Changes to a nanobody directed at a plasmid maintenance system killer protein

The target was the plasmid maintenance system killer from Bacillota.

Target sequence: MEIGYDKPKLEKYFDNYTEMQKKIGPPLTKCVKLRINQLGAATTFQEYLDIGLGKPHDLSGVDHGCYGISLTANYRLVVYPDADDLSSESLSNCKKVFIKGVIDYHGSHRSVLIP

Starting nanobody, numbered sequentially along the chain: QVQLVESGGGLVQAGDSLRLSCAASGRTSSIYAMAWFRQAPGKEREFVAAINWSDGSTYYADSVRGRFTISKDNAKNTVNLRMNSLKSEDTAIYYCAASLNWLYYPRPRRALYAYWGQGTQVTVSS

The two are predicted to dock like this:
């Protein structure tokens, strides 16, 4: 799929993994690179969901309309499909995904690591 | 929880103007964007207009651009839709929607809107 970024400042981390490593460290950056490659390899967002890599699941609250993709432990790559709704039909035609960020959902707290 | 209540719908003639209002209550400080959607009989719910709650940026569907105007009143927690030059194809139930999601591209995607009103009917007769 084509990969976009929700906020322009995300590009500084996803275009330069050295900057990402400084912010979140090498192990977590390696996981992010893997998820980005997996997203890029899928033709549609529904295809990515069907494979199930990173146990993608839809989110609620301030992340409504987004999916969480596991990185390590409580860390998630949070994305949203370029689609009108989240039905299987719409997602089977979805060829673009936006990165919202790297977010820590530890305990009852939500902490944005990237951007 | 956010509650949304639409008002201002009715029966009008083609070429007329109408003003819809949506009052938000509850945890309104969490609102990122508000929007209007509409649904004609036998059709999918479609995007009409949205406004970013912070900076006031507006977005319109092509079918209403230049005819409809979305605006907000932060003091009253309301969003308004002024509809000018109404056509029979504007006949629909109009829904107010709110997003808590912090997205740069909040746009026409109804999936991003967590809260919805019950709708108000607009009927445009020829």
């Amino acid at each position: 799929m084509e990969i976009g970024y929700d906020k322009p400042k995300l590009e500084k981390y996803f275009d330069n993994y050295t900057e990402m490593q400084k912010k979140i460290g090498p192990p977590l950056t390696k996981c992010v690179k893997l998820r980005i490659n997996q997203l890029g390899a899928a033709t549609t967002f529904q295809e990515y969901l069907d494979i199930g890599l990173g146990k993608p699941h839809d989110l609620s609250g301030v992340d409504h309309g987004c999916y969480g993709i596991s990185l390590t432990a409580n860390y998630r790559l949070v994305v949203y499909p370029d689609a009108d709704d989240l039905s299987s039909e719409s997602l089977s035609n979805c060829k673009k995904v936006f990165i919202k960020g790297v977010i820590d959902y530890h305990g009852s707290h939500r902490s944005v690591l990237i951007p | 929880q956010v509650q949304l209540v639409e008002s201002g719908g009715g029966l009008v003639q083609a070429g007329d103007s109408l003003r819809l209002s949506c009052a938000a209550s509850g945890r309104t400080s969490s609102i990122y964007a508000m929007a209007w959607f509409r649904q004609a009989p036998g059709k999918e719910r479609e995007f009409v207009a949205a406004i970013n709650w912070s900076d006031g940026s507006t977005y319109y569907a092509d079918s209403v651009r230049g005819r409809f105007t979305i605006s907000k009143d932060n003091a009253k927690n309301t969003v308004n839709l002024r509809m000018n030059s109404l056509k029979s194809e504007d006949t629909a139930i109009y829904y107010c929607a709110a997003s808590l999601n912090w997205l740069y591209y909040p746009r026409p995607r109804r999936a991003l809107y967590a809260y919805w009103g019950q709708g108000t009917q607009v009927t445009v007769s020829s």

All structures described here were computer models, and the binding outcomes were predicted from them rather than measured.

The first trial combined Arg109Thr and Leu112Trp in the binder's CDR3 loop, and was predicted to destabilize the complex greatly. In the incumbent, the best design so far, Arg109 lay against target residues Asp82 to Asp84 and formed a salt bridge with Asp82, while Leu112 rested on target Gly65. The variant could not be placed reliably. Threonine has little reach, and tryptophan may have been too bulky so near the target backbone.

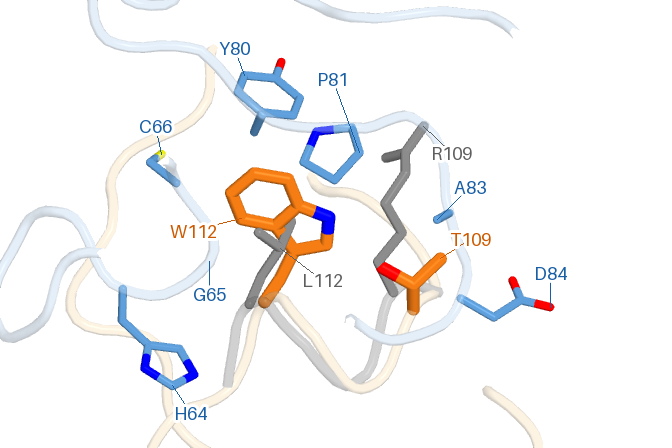
Arg109Thr and Leu112Trp near target Gly65, Tyr80, Ala83 and Asp84, with old side chains in gray, new ones in orange and target residues in blue. Here and below, any dashes link polar atoms that lie close in one sampled model; the text goes by what most predictions agree on, which may be fewer bonds.

With Tyr104Arg and Arg110Pro, the modeled complex was much looser than the incumbent's. Binder Tyr104 had covered target Asp6, Lys7 and Pro8. Binder Arg110 had formed a salt bridge with target Asp85 and a backbone hydrogen bond with Asp84. No dependable structure emerged, but proline lacks both a charge and an amide hydrogen, and arginine is a poor substitute for a flat ring.

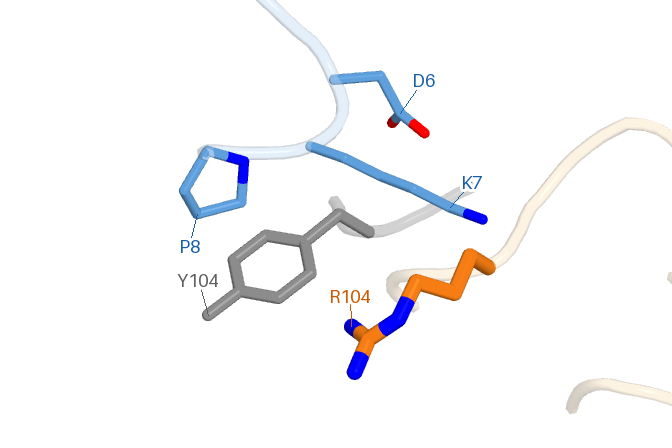
Tyr104Arg laid onto the incumbent's pose, beside target Asp6, Lys7 and Pro8.

The variant carrying Tyr105His and Arg109Ser was predicted to be a weaker binder. Tyr105 had only grazed target Asp6, whereas Arg109 had lain along target Asp82 to Asp84. The new binding mode was uncertain. Both replacements were smaller and polar, so lost packing was a plausible cause, though neither could be blamed alone.

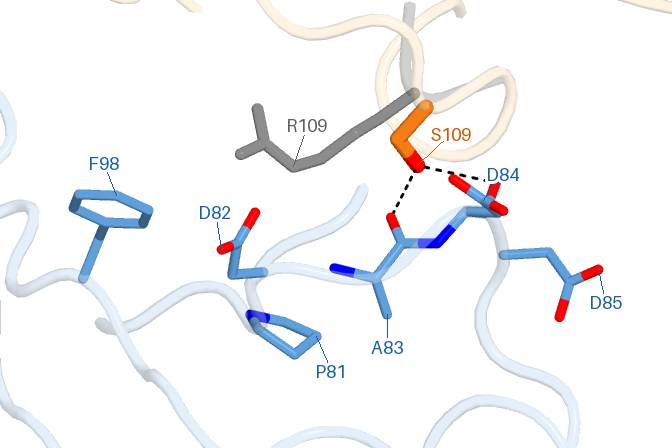
Arg109Ser with target Asp82, Ala83 and Asp84.

Tyr105Ile with Arg110Met weakened predicted binding, and the variant's position on the target was unresolved. Methionine keeps much of arginine's length but cannot pair with the charge of target Asp85. Isoleucine also removed an aromatic ring from CDR3, which may have mattered despite that ring's marginal contact with target Asp6.

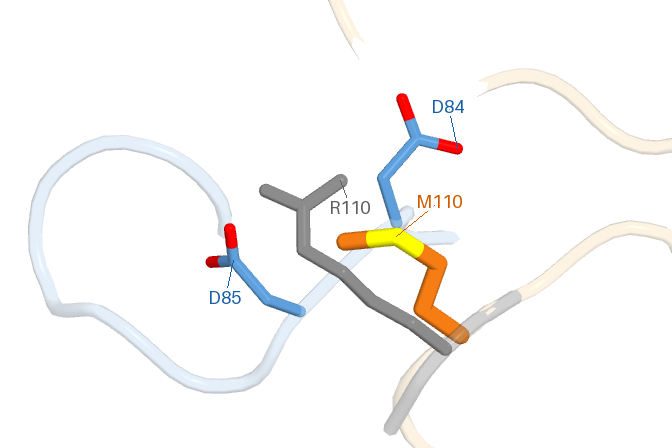
Arg110Met beside target Asp84 and Asp85.

Tyr104Asn and Tyr113Thr together strongly destabilized the modeled complex, leaving no trustworthy arrangement to inspect. Asparagine could in principle retain the hydrogen bond from the binder's backbone to target Asp6, but offers far less surface to target Lys7 and Pro8. Binder Tyr113 had scarcely met target His64, so any cost of replacing it may have arisen within the loop.

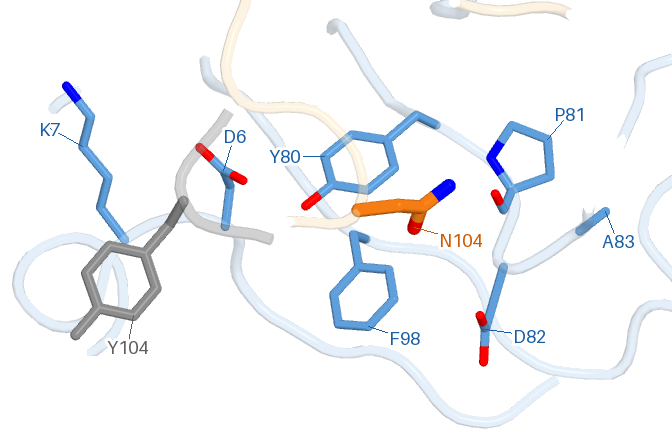
Tyr104Asn laid onto the incumbent's pose, near target Asp6, Lys7 and Tyr80.

The complex bearing Arg109Asn and Leu112Trp was likely to be far looser than the incumbent's, and its geometry was uncertain. As in the first trial, a short polar residue replaced the arginine beside target Ala83, and a large ring replaced the leucine on target Gly65. Because both features recurred, their effects remained inseparable.

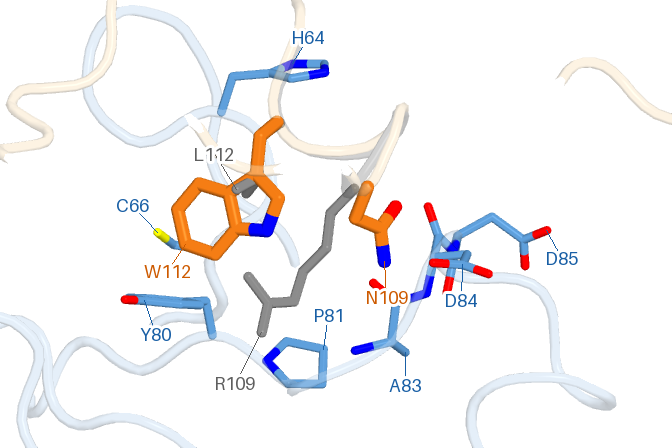
Arg109Asn and Leu112Trp laid onto the incumbent's pose, near target His64, Tyr80, Ala83 and Asp84.

Leu100Phe and Ala111Lys made a much weaker predicted binder, with no settled placement. Binder Leu100 had been peripheral, just reaching target Gly61 and Val62. Binder Ala111, however, had hydrogen-bonded through its backbone to target His64 and Asp84 while fitting against Asp85 and Leu86. So close an approach probably left little room for lysine, even with complementary charges nearby.

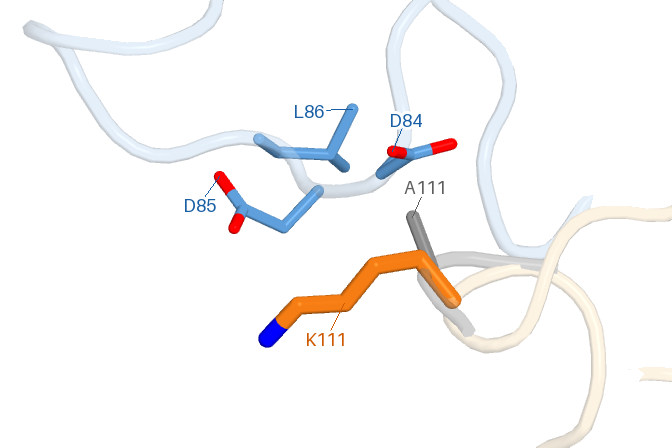
Ala111Lys with target Asp84, Asp85 and Leu86.

Tyr105Phe with Leu112Ser strengthened predicted binding, and this variant became the incumbent. Where the tyrosine had brushed target Asp6, Phe105 packed against target Phe98, a pairing suited to two nonpolar rings. Ser112 gave up the leucine's contact with target Gly65 and only skimmed His64.

Other contacts shifted too. Binder Leu100 settled onto target Gly61 and Val62. Binder Asn101 gained a hydrogen bond to the backbone of target Val62, but lost its packing on Asp63 and its bond to Lys100. Binder Arg109 drew away from target Asp82. The new aromatic contact was an attractive explanation for the gain, but it was not tested alone.

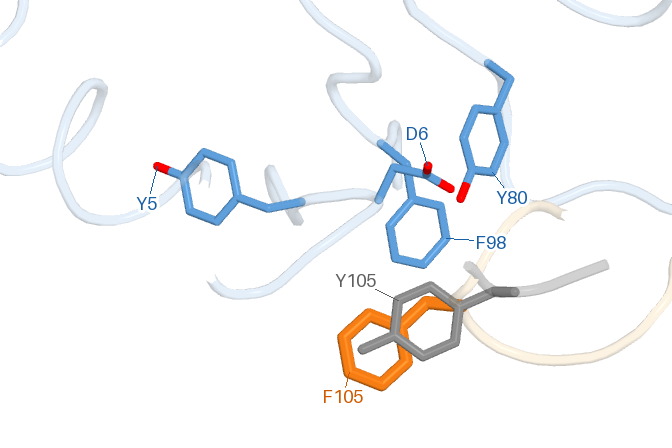
Tyr105Phe near target Asp6, Tyr80 and Phe98.

Arg109Leu and Ser112Leu were predicted to stabilize the complex greatly. Both were carried forward with Phe105 as the new incumbent, returning position 112 to its original residue. Arg109 had by then been hydrogen-bonded to the backbone of target Gly65 and packed against Tyr80 and Ala83. Leu109 kept only the Tyr80 contact, while Leu112 reached both Gly65 and Tyr80. Binder Asn101 reverted to its original contacts, Leu100 loosened its hold, and Arg107 gained a hydrogen bond to the backbone of target Asp6.

The two leucines probably helped by burying nonpolar surface around the target's Tyr80 ring. Position 109 evidently did not need a positive charge, which suggested that threonine, serine and asparagine had lacked hydrophobic bulk, or had been let down by their accompanying changes.

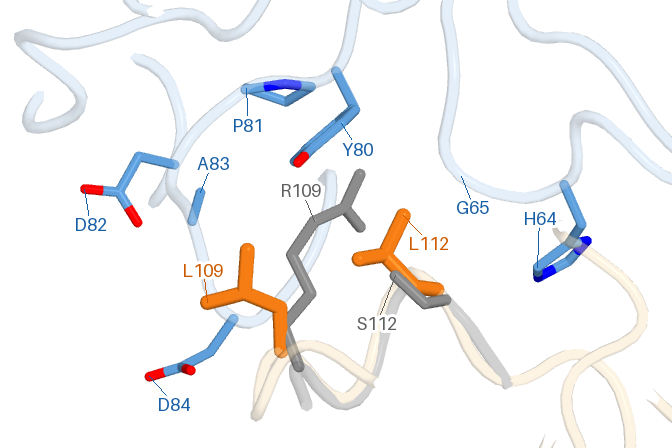
Arg109Leu and Ser112Leu with target His64, Gly65, Tyr80 and Ala83.

With Leu100Val and Trp102Asp, the complex was expected to be far looser than the incumbent's. Valine, like leucine, only skirted target Gly61 and Val62. Binder Trp102 had made slight contact with target Val62 and Lys100, whereas Asp102 formed a backbone hydrogen bond with the former and a salt bridge with the latter. However, it also lay close to the like charge of target Asp63.

Binder Arg107 lost its hydrogen bond and salt bridge to target Asp6, and Leu109 left target Tyr80. New contacts elsewhere, including binder Arg107 on target Phe98, did not compensate. A new salt bridge can apparently be outweighed by repulsion and disruption around it.

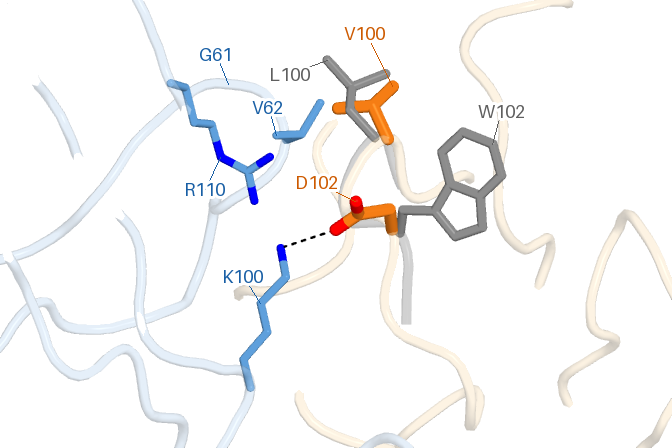
Trp102Asp and Leu100Val near target Gly61, Val62 and Lys100.

The variant with Leu100Ile and Tyr113Arg was a far weaker binder in the prediction and could not be positioned with confidence. The old residues had only fringed the target, Leu100 at Gly61 and Val62 and Tyr113 at His64, so direct contacts did not explain the loss. They may instead have supported the shape of CDR3.

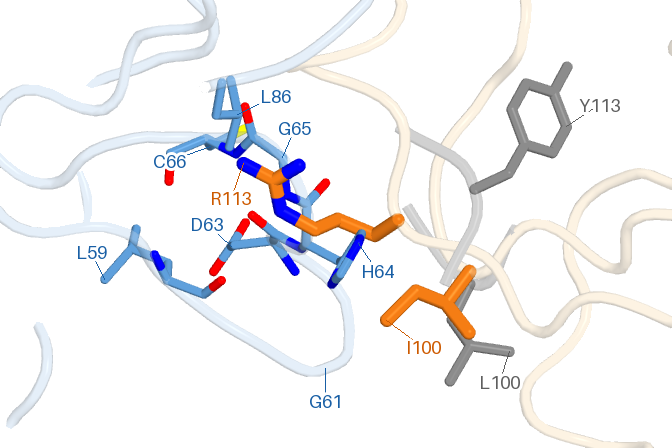
Tyr113Arg and Leu100Ile laid onto the incumbent's pose, near target Gly61, Asp63 and His64.

Leu103Ala with Leu112Val sharply weakened predicted binding. Binder Leu103 had nestled among target Asp6, Tyr80 and Lys100, and Leu112 had spanned target Gly65 and Tyr80. The variant yielded no reliable structure, but shortening both side chains would be expected to strip away much of the packing around Tyr80.

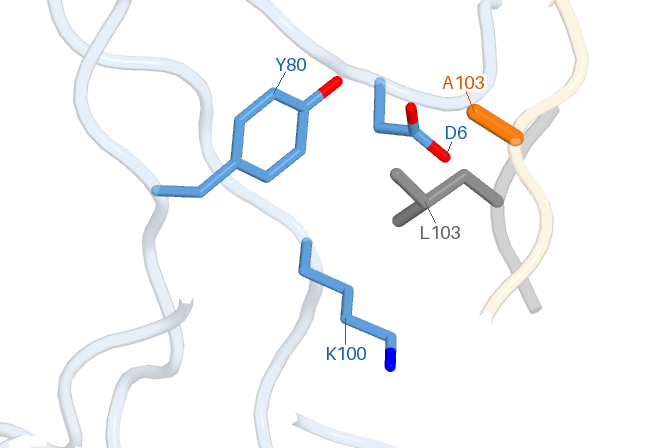
Leu103Ala laid onto the incumbent's pose, with target Asp6, Tyr80 and Lys100.

Leu112Arg and Tyr113Arg were computed to destabilize the complex severely, and the binding mode was left in doubt. One arginine replaced the nonpolar contact with target Gly65 and Tyr80, and the other replaced a ring at the edge of target His64. Although this face of the target carries several aspartates, added positive charge apparently did not suit these sites.

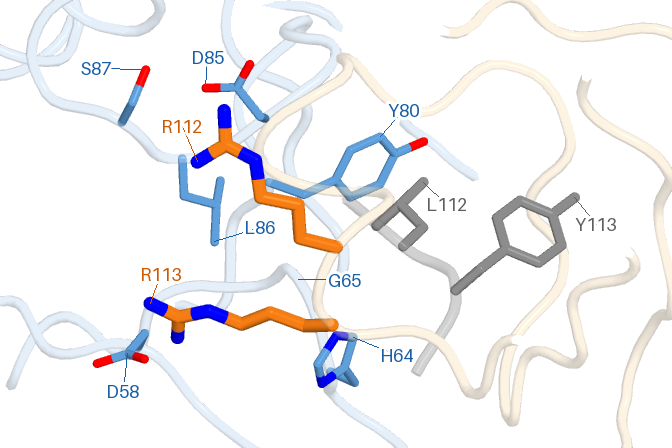
Tyr113Arg and Leu112Arg laid onto the incumbent's pose, near target His64, Gly65, Tyr80 and Asp85.

The modeled complex with Leu103Phe and Tyr104Thr was much looser than the incumbent's. Phe103 still touched target Tyr80 and Lys100, but exchanged contact with Asp6 for Cys66. Thr104 kept the backbone hydrogen bond to target Asp6 and added a bond to that residue's backbone, yet lost the tyrosine's packing on Asp6, Lys7 and Pro8. Binder Asn101 also lost its hold on target Asp63 and Lys100. The extra hydrogen bond seemed a poor trade for the ring, though the larger residue at 103 may have shared the blame.

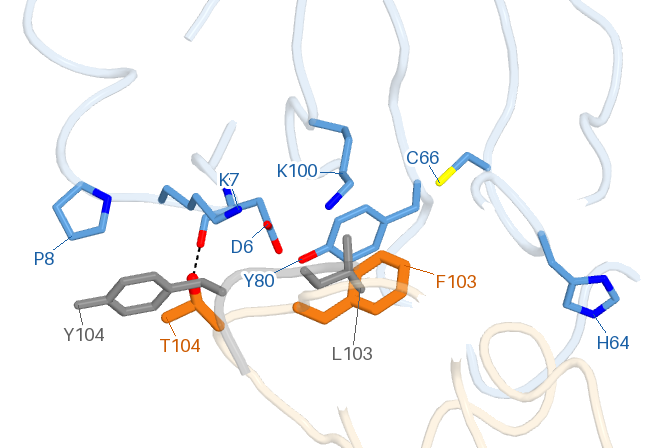
Leu103Phe and Tyr104Thr with target Asp6, Lys7, Pro8, Cys66, Tyr80 and Lys100.

Tyr104Ala and Arg110His produced a much weaker predicted binder whose placement was unclear. Alanine removed the ring that had covered target Asp6 to Pro8. Histidine, shorter than arginine and mostly uncharged at neutral pH, was unlikely to preserve the salt bridge with target Asp85.

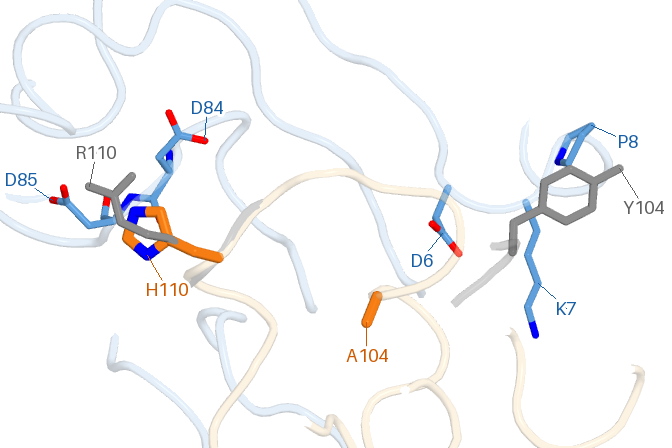
Arg110His and Tyr104Ala laid onto the incumbent's pose, with target Asp6, Lys7, Pro8, Asp84 and Asp85.

Ala111Val with Leu112Arg greatly weakened predicted binding and gave no credible model of the complex. Branched valine may have crowded the close fit against target Asp85 and Leu86, disturbing the backbone hydrogen bonds to His64 and Asp84. Arginine again put a charge where leucine had packed against target Gly65 and Tyr80.

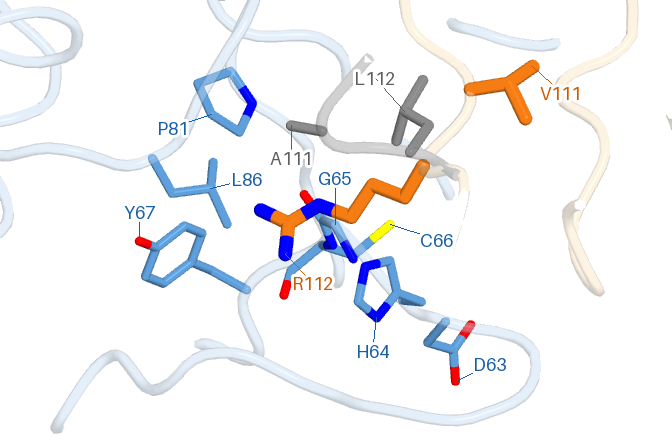
Ala111Val and Leu112Arg laid onto the incumbent's pose, near target His64, Gly65 and Leu86.

The best design overall was that of the ninth trial, which differed from the start only by Tyr105Phe and Arg109Leu. It was predicted to bind far better than the starting nanobody, and its interface was modeled with confidence.

Its sequence was: QVQLVESGGGLVQAGDSLRLSCAASGRTSSIYAMAWFRQAPGKEREFVAAINWSDGSTYYADSVRGRFTISKDNAKNTVNLRMNSLKSEDTAIYYCAASLNWLYFPRPLRALYAYWGQGTQVTVSS

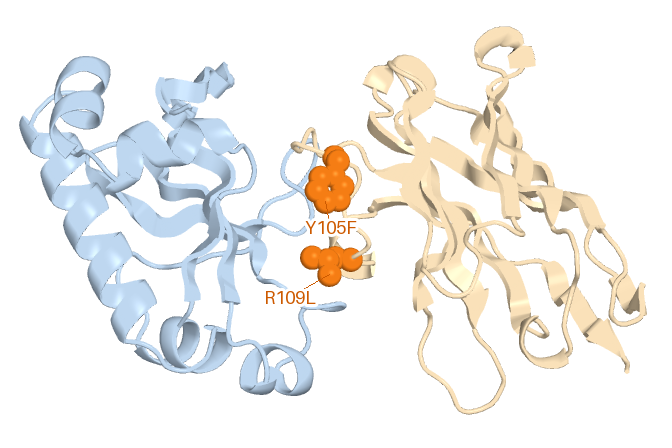
The whole final complex, with the target in pale blue, the binder in pale orange and the side chains that differ from the start as orange spheres.

The predictions favored a CDR3 that gathered leucines at 103, 109 and 112 around target Tyr80, with polar contacts on either side. Binder Arg107 bonded to target Tyr80 and formed a salt bridge with Asp6, while Tyr104 laid its ring across target Asp6 to Pro8. Binder Asn101 hydrogen-bonded to target His64 and Lys100, and Ala114 rested on His64. At the target's Asp84 to Leu86 loop, the models preferred a long cation, Arg110, beside a very small residue, Ala111. Phenylalanine was favored at binder position 105, although its packing on target Phe98 was not among the final design's main contacts.

The predictions disfavored losing the ring at binder position 104 or the charge at 110, enlarging 111, resizing 103, placing short polar residues at 109, or putting tryptophan, valine or arginine at 112. An acid near target Asp63 also fared poorly, as did replacements of the peripheral binder residues Leu100 and Tyr113. Because every trial paired two changes, these preferences were inferences from combinations rather than effects established for single residues.